# Minibinder design against a Sordariomycetes SnoaL-like domain-containing protein

Target sequence: MEVPYLSVQDLLDYLRAFNSRDYAAQHAFYAPDIELVIPDPEIGTLVGSAGVMKHYNVVHADAEENVIPLVVLSDRGNVFLQMESYFRYLKATNQTVHGYTVVPGDVTKISCCALYELDKGNKMKRITCFLFKQEKLGQVDVEERIRDTESRAQPDLKL

Starting binder, 63 residues: MTFEDYRELIEEVRERFPDHPESAREVALLIVEGYIQAVDDDDDDDDDDEDIEELLRLARSIR

Co-folded model of the target and the binder:
């Protein structure tokens, strides 16, 4: 039997879909019973494409999010991603994913990783996310910060 | 996430990357860095040093 596999390029395509809000392309990677485990106990595990969409529709209503990969490791049935994600807020809110109160133009950053488990059809069955750090950066140039993160990434991970 | 959550994740990583133990060790060490960052965001506690050393031992044992 063949072992499930996603290449680094496949994972980058998934991240491109996520960053461009191409939900059809993003969700094409998901198994029907995908579990996306968020490290916030008030959110917990998102189940299926519908659960994932419900969460991200809320998050992205207020903010532009860009995930920047730093490390990608792929080894049969499993993928590891270390990333930094930037949120630039379009609206004032106190209901950010990480509990910050923000105003329009504020940028926040999370440093995190994810482990991806694949099913036998090479679909993502379970994504487990881990938060290392979160920062409220204020009114900074988000594109400059993204370029800084990209300068620290492994070769060939530019989206 | 608690200390036990981090410990269990490191053990899971050991099993997930069987053909690349050096990559698994790298991942486990990144997870330890995540724990260190999480405990630094709380009030400091000397007991955290023992927990950090245990997680480091587990990560470094991956071969």
């Amino acid at each position: 039997m063949e072992v499930p596999y996603l290449s680094v390029q496949d994972l980058l395509d998934y991240l491109r879909a996520f960053n461009s809000r191409d939900y059809a392309a993003q969700h094409a990677f998901y198994a029907p019973d995908i579990e996306l485990v968020i490290p916030d106990p008030e959110i917990g595990t998102l189940v299926g494409s519908a659960g994932v969409m419900k969460h991200y529709n809320v998050v992205h209503a207020d903010a532009e999010e860009n995930v920047i990969p730093l490390v990608v490791l792929s080894d049969r049935g499993n993928v590891f991603l270390q990333m930094e994600s930037y949120f630039r807020y379009l609206k004032a809110t106190n209901q950010t994913v990480h509990g910050y109160t923000v105003v329009p133009g504020d940028v926040t950053k999370i440093s995190c990783c994810a482990l991806y488990e694949l099913d036998k059809g090479n679909k993502m069955k379970r994504i487990t996310c881990f938060l290392f750090k979160q920062e409220k950066l204020g009114q900074v140039d988000v594109e400059e910060r993204i370029r800084d993160t990209e300068s620290r990434a492994q070769p060939d991970l530019k989206l | 996430m608690t200390f036990e959550d981090y410990r269990e994740l490191i053990e899971e990583v050991r099993e997930r990357f069987p053909d690349h133990p050096e990559s698994a060790r790298e991942v486990a060490l990144l997870i330890v860095e995540g724990y260190i960052q999480a405990v630094d965001d709380d009030d400091d506690d000397d007991d955290d040093d023992e927990d950090i050393e245990e997680l480091l031992r587990l990560a470094r044992s991956i071969r």

The site on this SnoaL-like protein is mostly a face of beta strands. The target's V71, L73, V79, F80, C113, L115, F130 and F132 supply hydrophobic surface, accompanied by polar and charged residues such as D75, R76, N78, Q82, S111 and E117. The structures and binding effects described here may be plausible, but all are computed and none is measured.

The starting binder meets this face with two helices. From helix 1, L9 rests on target L115 and F130, and F17 lies against D75, N78, V79 and F80. Binder R16 hydrogen-bonds to target N78 and forms a salt bridge with E117. In the connecting loop, binder D19 pairs with target R76 and H20 touches D75. From helix 2, S23, V27, L30 and Q37 meet target L73, F80, Q82 and K133, respectively.

All mutations are in the binder. Each variant is made from and compared with the baseline, the best design up to that point.

Variant 1. F17T comes out behind in the prediction. In the baseline, this phenylalanine at the end of helix 1 spreads its ring over target D75, N78, V79 and F80. With threonine the binder has no reliable modelled placement, so there are no new contacts to read. A short, partly polar side chain probably cannot cover the same surface. F17 stays.

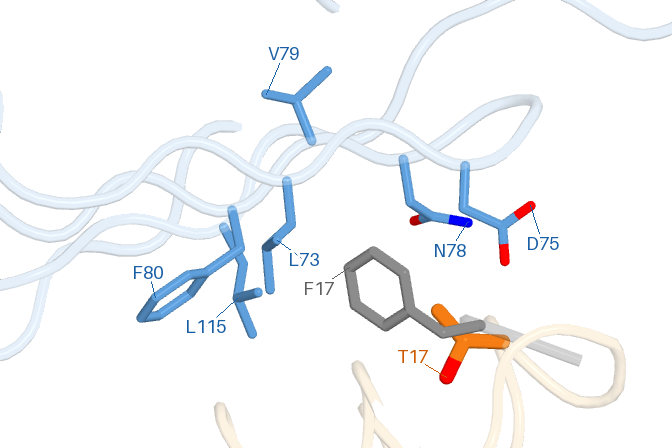
F17T laid onto the baseline pose near target D75, N78, V79 and F80, with the old side chain gray, the new one orange and target residues blue. Dashes in these pictures mark polar contacts in a single prediction; the description keeps to bonds found in a majority of the models.

Variant 2. V27A is predicted to be beneficial. Alanine at this helix 2 position still touches target F80, as valine did. Elsewhere, binder I31 now reaches F80 too, and H20 gains a hydrogen bond to target D75. Alanine favors helices more than valine does, and it may let the surrounding residues settle better against the strands. This variant becomes the baseline.

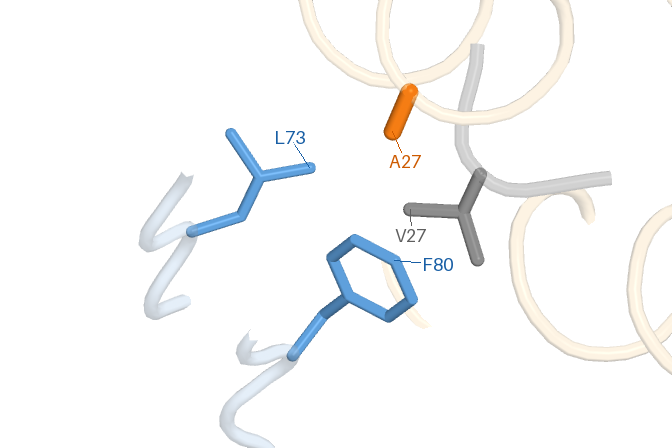
V27A with target L73 and F80.

Variant 3. F17R falls far behind in the prediction. In the new baseline, F17 covers target L73 and S74 as well as D75, N78, V79 and F80, whereas the arginine variant finds no dependable position on the target. Although the acidic D75 is close, a flexible, charged side chain seems a poor substitute for a flat ring among these hydrophobic neighbors.

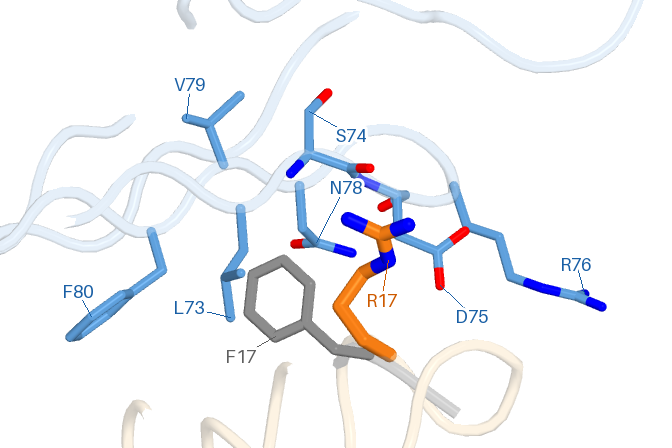
F17R laid onto the baseline pose, with target L73, D75, R76, V79 and F80.

Variant 4. E12H is predicted to be deleterious. The helix 1 glutamate lies against target L115, presumably through the nonpolar part of its side chain. With histidine, the arrangement of the complex becomes uncertain. The bulkier ring or the loss of negative charge could be responsible, but the contacts do not say which. E12 is retained.

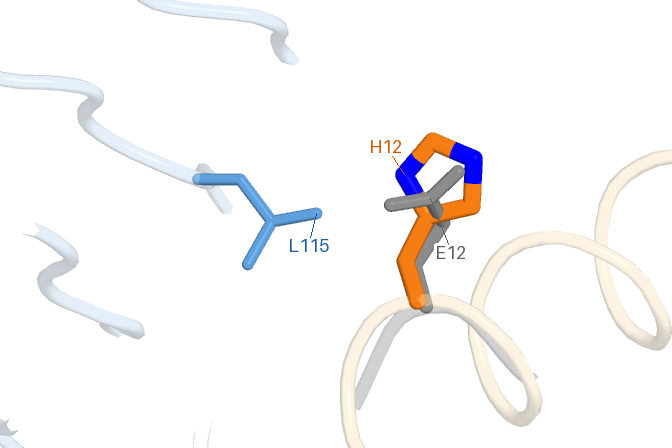
E12H with target L115.

Variant 5. With L9H, the design comes out behind in the prediction. The baseline leucine on helix 1 sits in a hydrophobic patch formed by target C113, L115, F130 and F132. Histidine keeps only F130, and the binder shifts on the target. The likely explanation is that a polar, planar ring fits this patch less well than an aliphatic side chain. L9 remains.

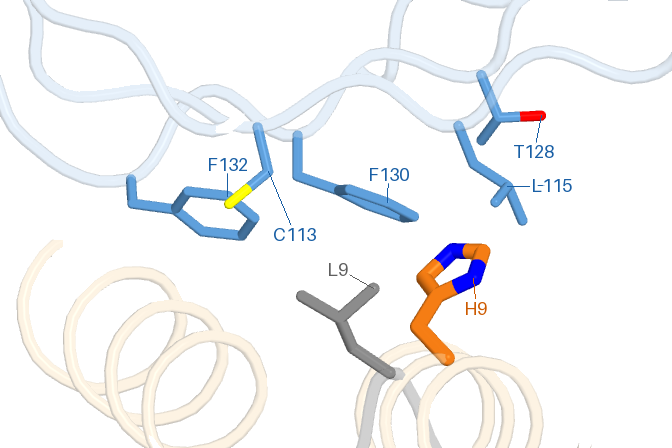
L9H with target C113, L115, F130 and F132.

Variant 6. F17Y is predicted to be strongly deleterious. Tyrosine only adds a hydroxyl to the ring that lies across target L73, V79, F80 and their polar neighbors, yet the binder no longer has a well-defined placement. This suggests a close fit, with no room or no hydrogen-bonding partner for the extra group. Being aromatic is apparently not enough here.

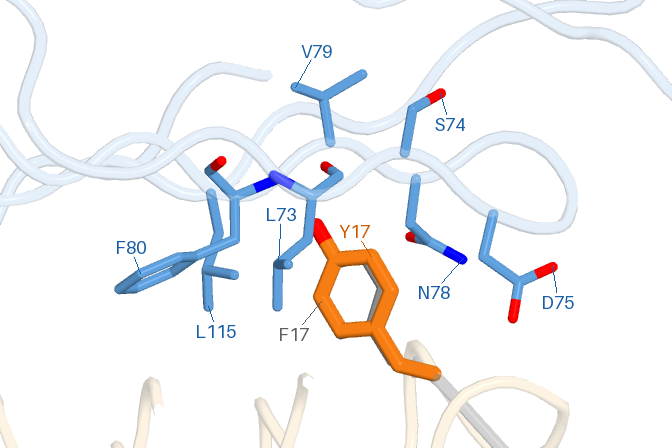
F17Y laid onto the baseline pose, with target L73, D75, N78, V79 and F80.

Variant 7. T2S and A27V together come out behind in the prediction. Position 2, near the binder's N terminus, makes no consistent target contact as either residue. The restored valine still touches target F80, but binder I31 loses its contact with that ring, reversing a gain from variant 2. That points toward position 27, although this pair cannot separate the two effects. Neither mutation is kept.

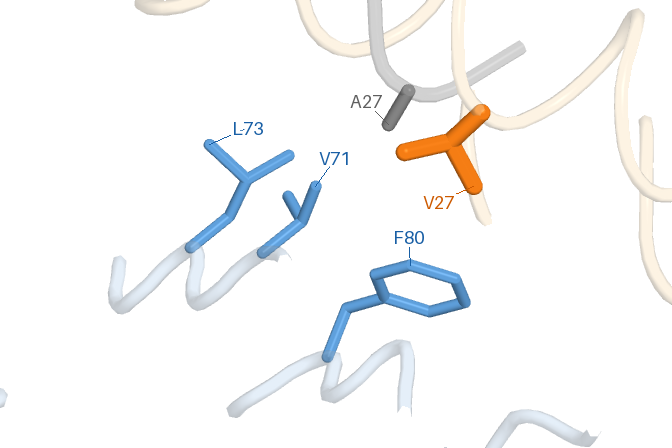
A27V with target V71, L73 and F80.

Variant 8. The prediction puts F17N far behind the baseline. The phenylalanine's broad contact, from target L73 to F80, gives way to a complex whose geometry is uncertain. Asparagine could in principle hydrogen-bond to target D75 or N78, but it offers little nonpolar surface. Together with the threonine, arginine and tyrosine results, this suggests a need for both the shape and the hydrophobicity of phenylalanine.

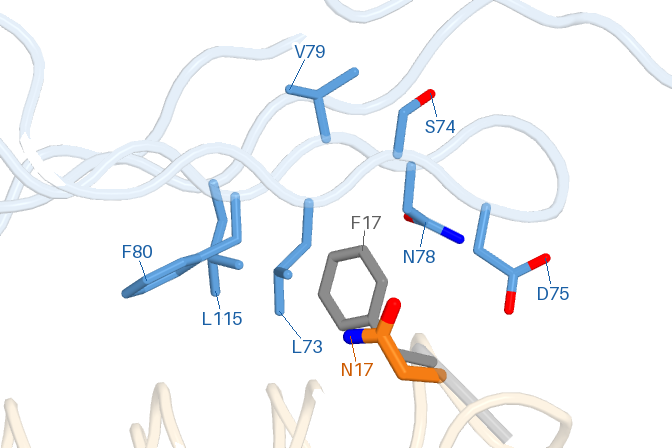
F17N laid onto the baseline pose, with target L73, D75, N78, V79 and F80.

Variant 9. A38M is predicted to be neutral. Alanine at this helix 2 position only grazes target F132, and the longer methionine does no more. Binder L9 also loses contact with target L115, at no evident cost. Position 38 appears too peripheral for added hydrophobic bulk to help, and the baseline is unchanged.

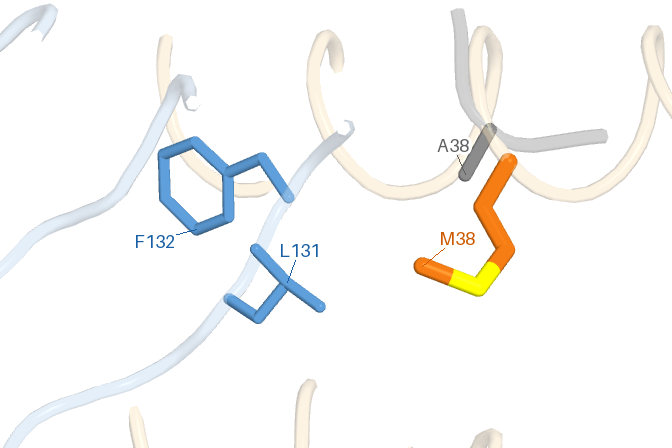
A38M with target L131 and F132.

Variant 10. A27L comes out behind in the prediction. Alanine rests against target F80, while the leucine variant cannot be placed on the target with confidence. Leucine is good at forming helices, so the difficulty more likely lies in how its side chain fits beside F80. A27 stays.

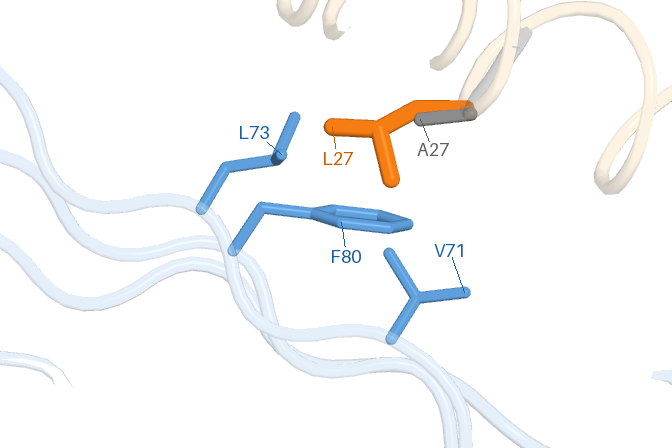
A27L laid onto the baseline pose, with target V71, L73 and F80.

Variant 11. H20N comes out ahead in the prediction. The loop histidine lay against target D75 and hydrogen-bonded to it, while asparagine only brushes it. Binder D19 also leaves the vicinity of D75, which carries the same charge. At the N-terminal end, binder M1 gains target P39, and D5 and Y6 gain F130, though L9 loses L115. Asparagine suits turns, and a small reseating of the binder may be worth more than the lost hydrogen bond. N20 joins the baseline.

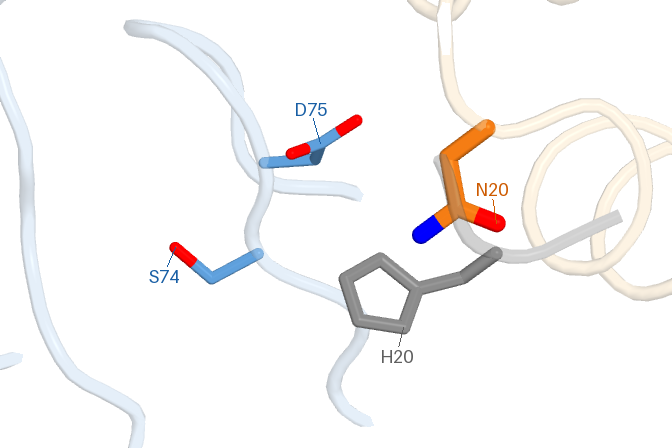
H20N with target S74 and D75.

Variant 12. A27V, now alone and in the N20 background, is predicted to be strongly deleterious. Valine adds target L73 to the F80 contact that alanine makes. Binder F17 also gains L73, L9 regains L115, and Y6 hydrogen-bonds to the backbone of target L131. Against this, binder D5 and Y6 stop packing on F130, and E26 loses L73. Valine seems to alter how both helices sit, though these mixed changes do not explain so large a penalty. Alanine is kept.

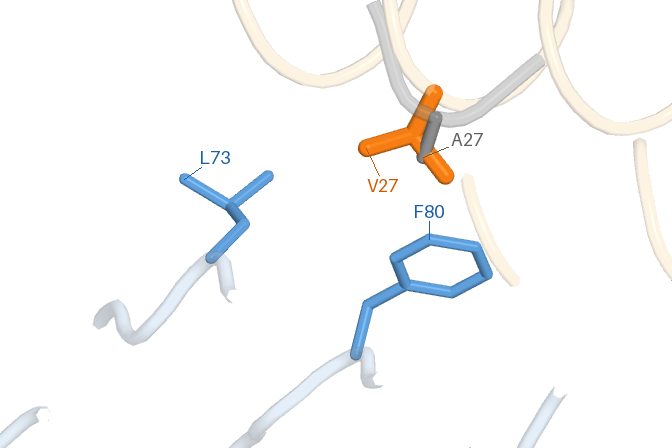
A27V with target L73 and F80.

Variant 13. L30I is predicted to be beneficial. In the baseline, this helix 2 leucine touches target V71 and F80. Isoleucine keeps both and adds Q82. The two residues are alike in size and hydrophobicity, so the gain probably comes from shape, with branching nearer the backbone matching this part of the sheet better. I30 is carried forward.

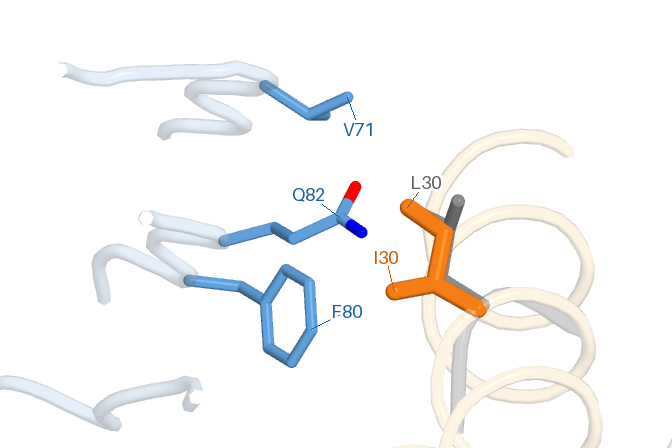
L30I with target V71, F80 and Q82.

Variant 14. P18A and E22D together come out ahead in the prediction. Neither position, 18 in the loop or 22 in helix 2, holds a steady target contact before or after. Binder F17, however, regains target V79, and Q37 forms a hydrogen bond to target S111. The gain comes even though binder D19 moves back near the like-charged D75. Removing proline or shortening the acidic side chain may adjust the turn between the helices, but neither can be credited alone. Both enter the baseline.

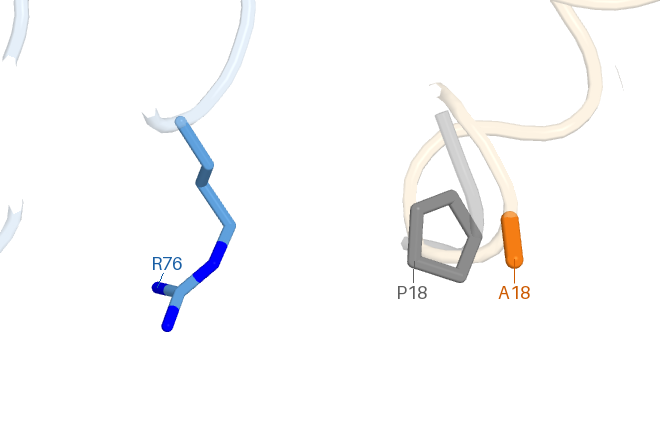
P18A with target R76.

Variant 15. A27T comes out behind in the prediction. Threonine touches target F80 just as alanine does, but binder F17 loses L73 and V79. Moving binder D19 away from target D75 does not compensate. A polar hydroxyl and a weaker helix preference may both count against threonine beside this aromatic residue. The baseline keeps A27.

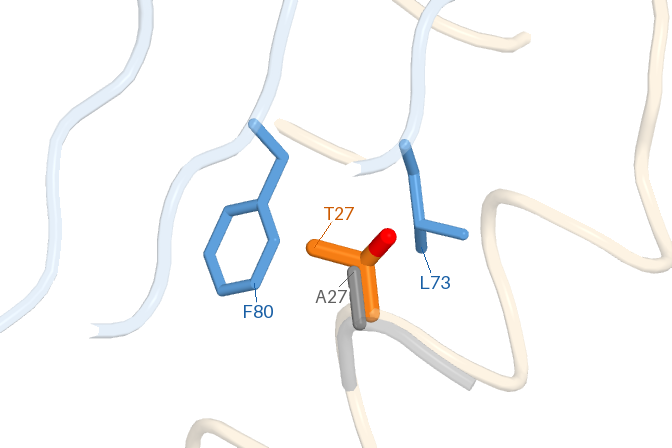
A27T with target L73 and F80.

Variant 16. For A27I, the predicted effect is neutral. Isoleucine reaches target L73 as well as F80, and binder R16 gains a hydrogen bond to the backbone of target Y116. Meanwhile, binder F17 loses L73, V79 and F80. Isoleucine may take over enough of that hydrophobic packing to break even. Size or branching alone therefore cannot explain position 27, and the background also differs from the one used for valine and leucine. Alanine remains.

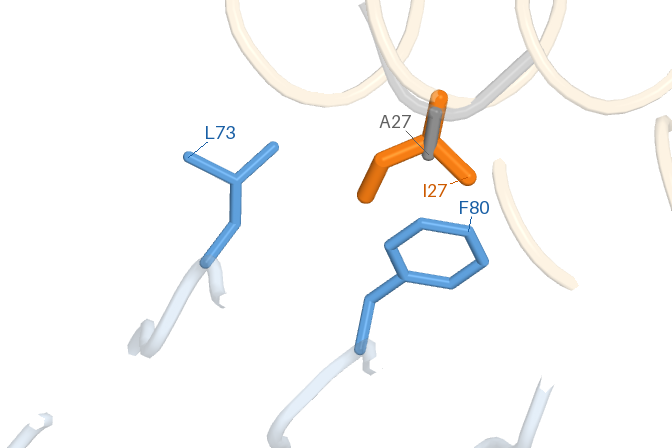
A27I with target L73 and F80.

Variant 17. E12D comes out level with the baseline in the prediction. The shorter aspartate makes only a glancing contact with target L115. Binder R16 also loses its backbone hydrogen bond to target N78 and its packing against E117. Close contact between position 12 and L115 thus looks dispensable, and the contrast with histidine suggests that negative charge or modest bulk matters more. E12 stays.

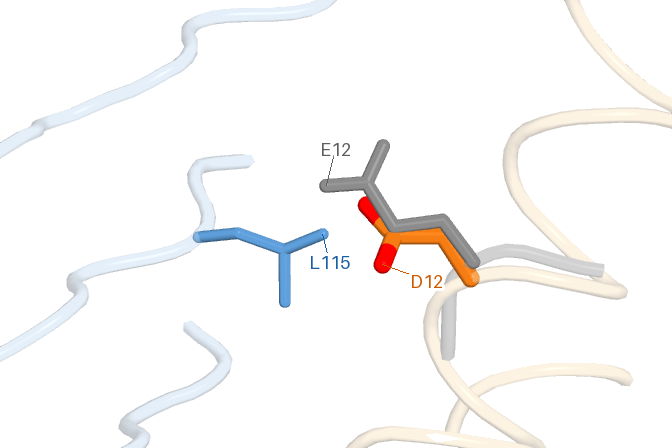
E12D with target L115.

Variant 18. D5N is predicted to be neutral. Aspartate and asparagine both rest against target F130 from the beginning of helix 1, with no contact changes elsewhere. Their shapes are nearly the same, so this contact seems not to depend on charge. The mutation is not adopted.

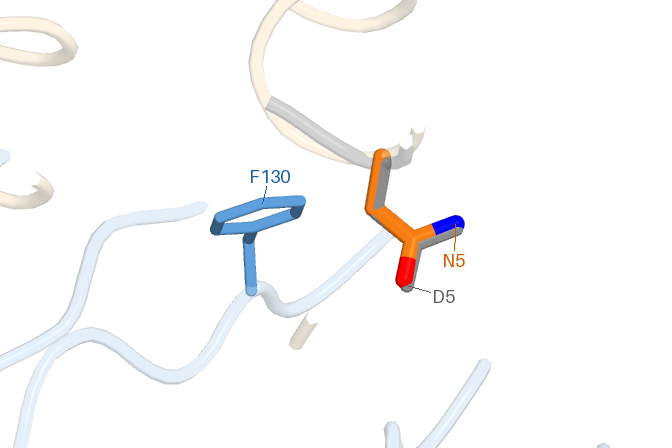
D5N with target F130.

The best design overall is variant 14, which carries P18A, H20N, E22D, V27A and L30I. It comes out far ahead of the starting binder in the prediction, with a confidently modelled interface.

Final binder: MTFEDYRELIEEVRERFADNPDSAREAALIIVEGYIQAVDDDDDDDDDDEDIEELLRLARSIR

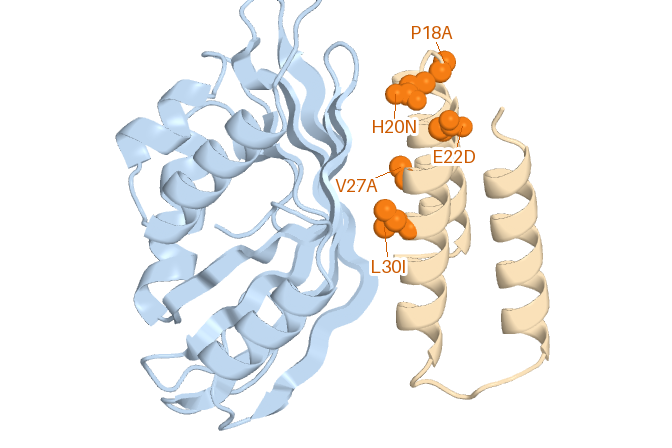
The whole final complex, with the target pale blue, the binder pale orange and side chains that differ from the start as orange spheres.

For this target, the predictions favor closely fitted hydrophobic side chains over two patches. Around target V71, L73, V79 and F80, they favor phenylalanine at binder position 17, alanine at 27 and isoleucine at 30, with I31 also meeting F80. Isoleucine is tolerated at 27 in the final background but offers no gain. Around target F130 and F132, they favor keeping leucine at position 9, accompanied in the final model by M1, Y6 and a residue at 5 that can be aspartate or asparagine.

Polar contacts border these patches. Binder R16 pairs with target N78 and E117, D19 with R76, and Q37 with S111, although none of these binder residues is tested by mutation. The predictions prefer an acidic residue to histidine at 12, asparagine to histidine at 20, and A18 with D22 as a pair.

They disfavor threonine, arginine, asparagine and even tyrosine at 17, histidine at 9, and valine, leucine or threonine at 27. Extra bulk at 38 brings no predicted benefit. A single added contact or hydrogen bond is a poor guide here, so each mutation is best judged by how both helices and their connecting loop settle on the target.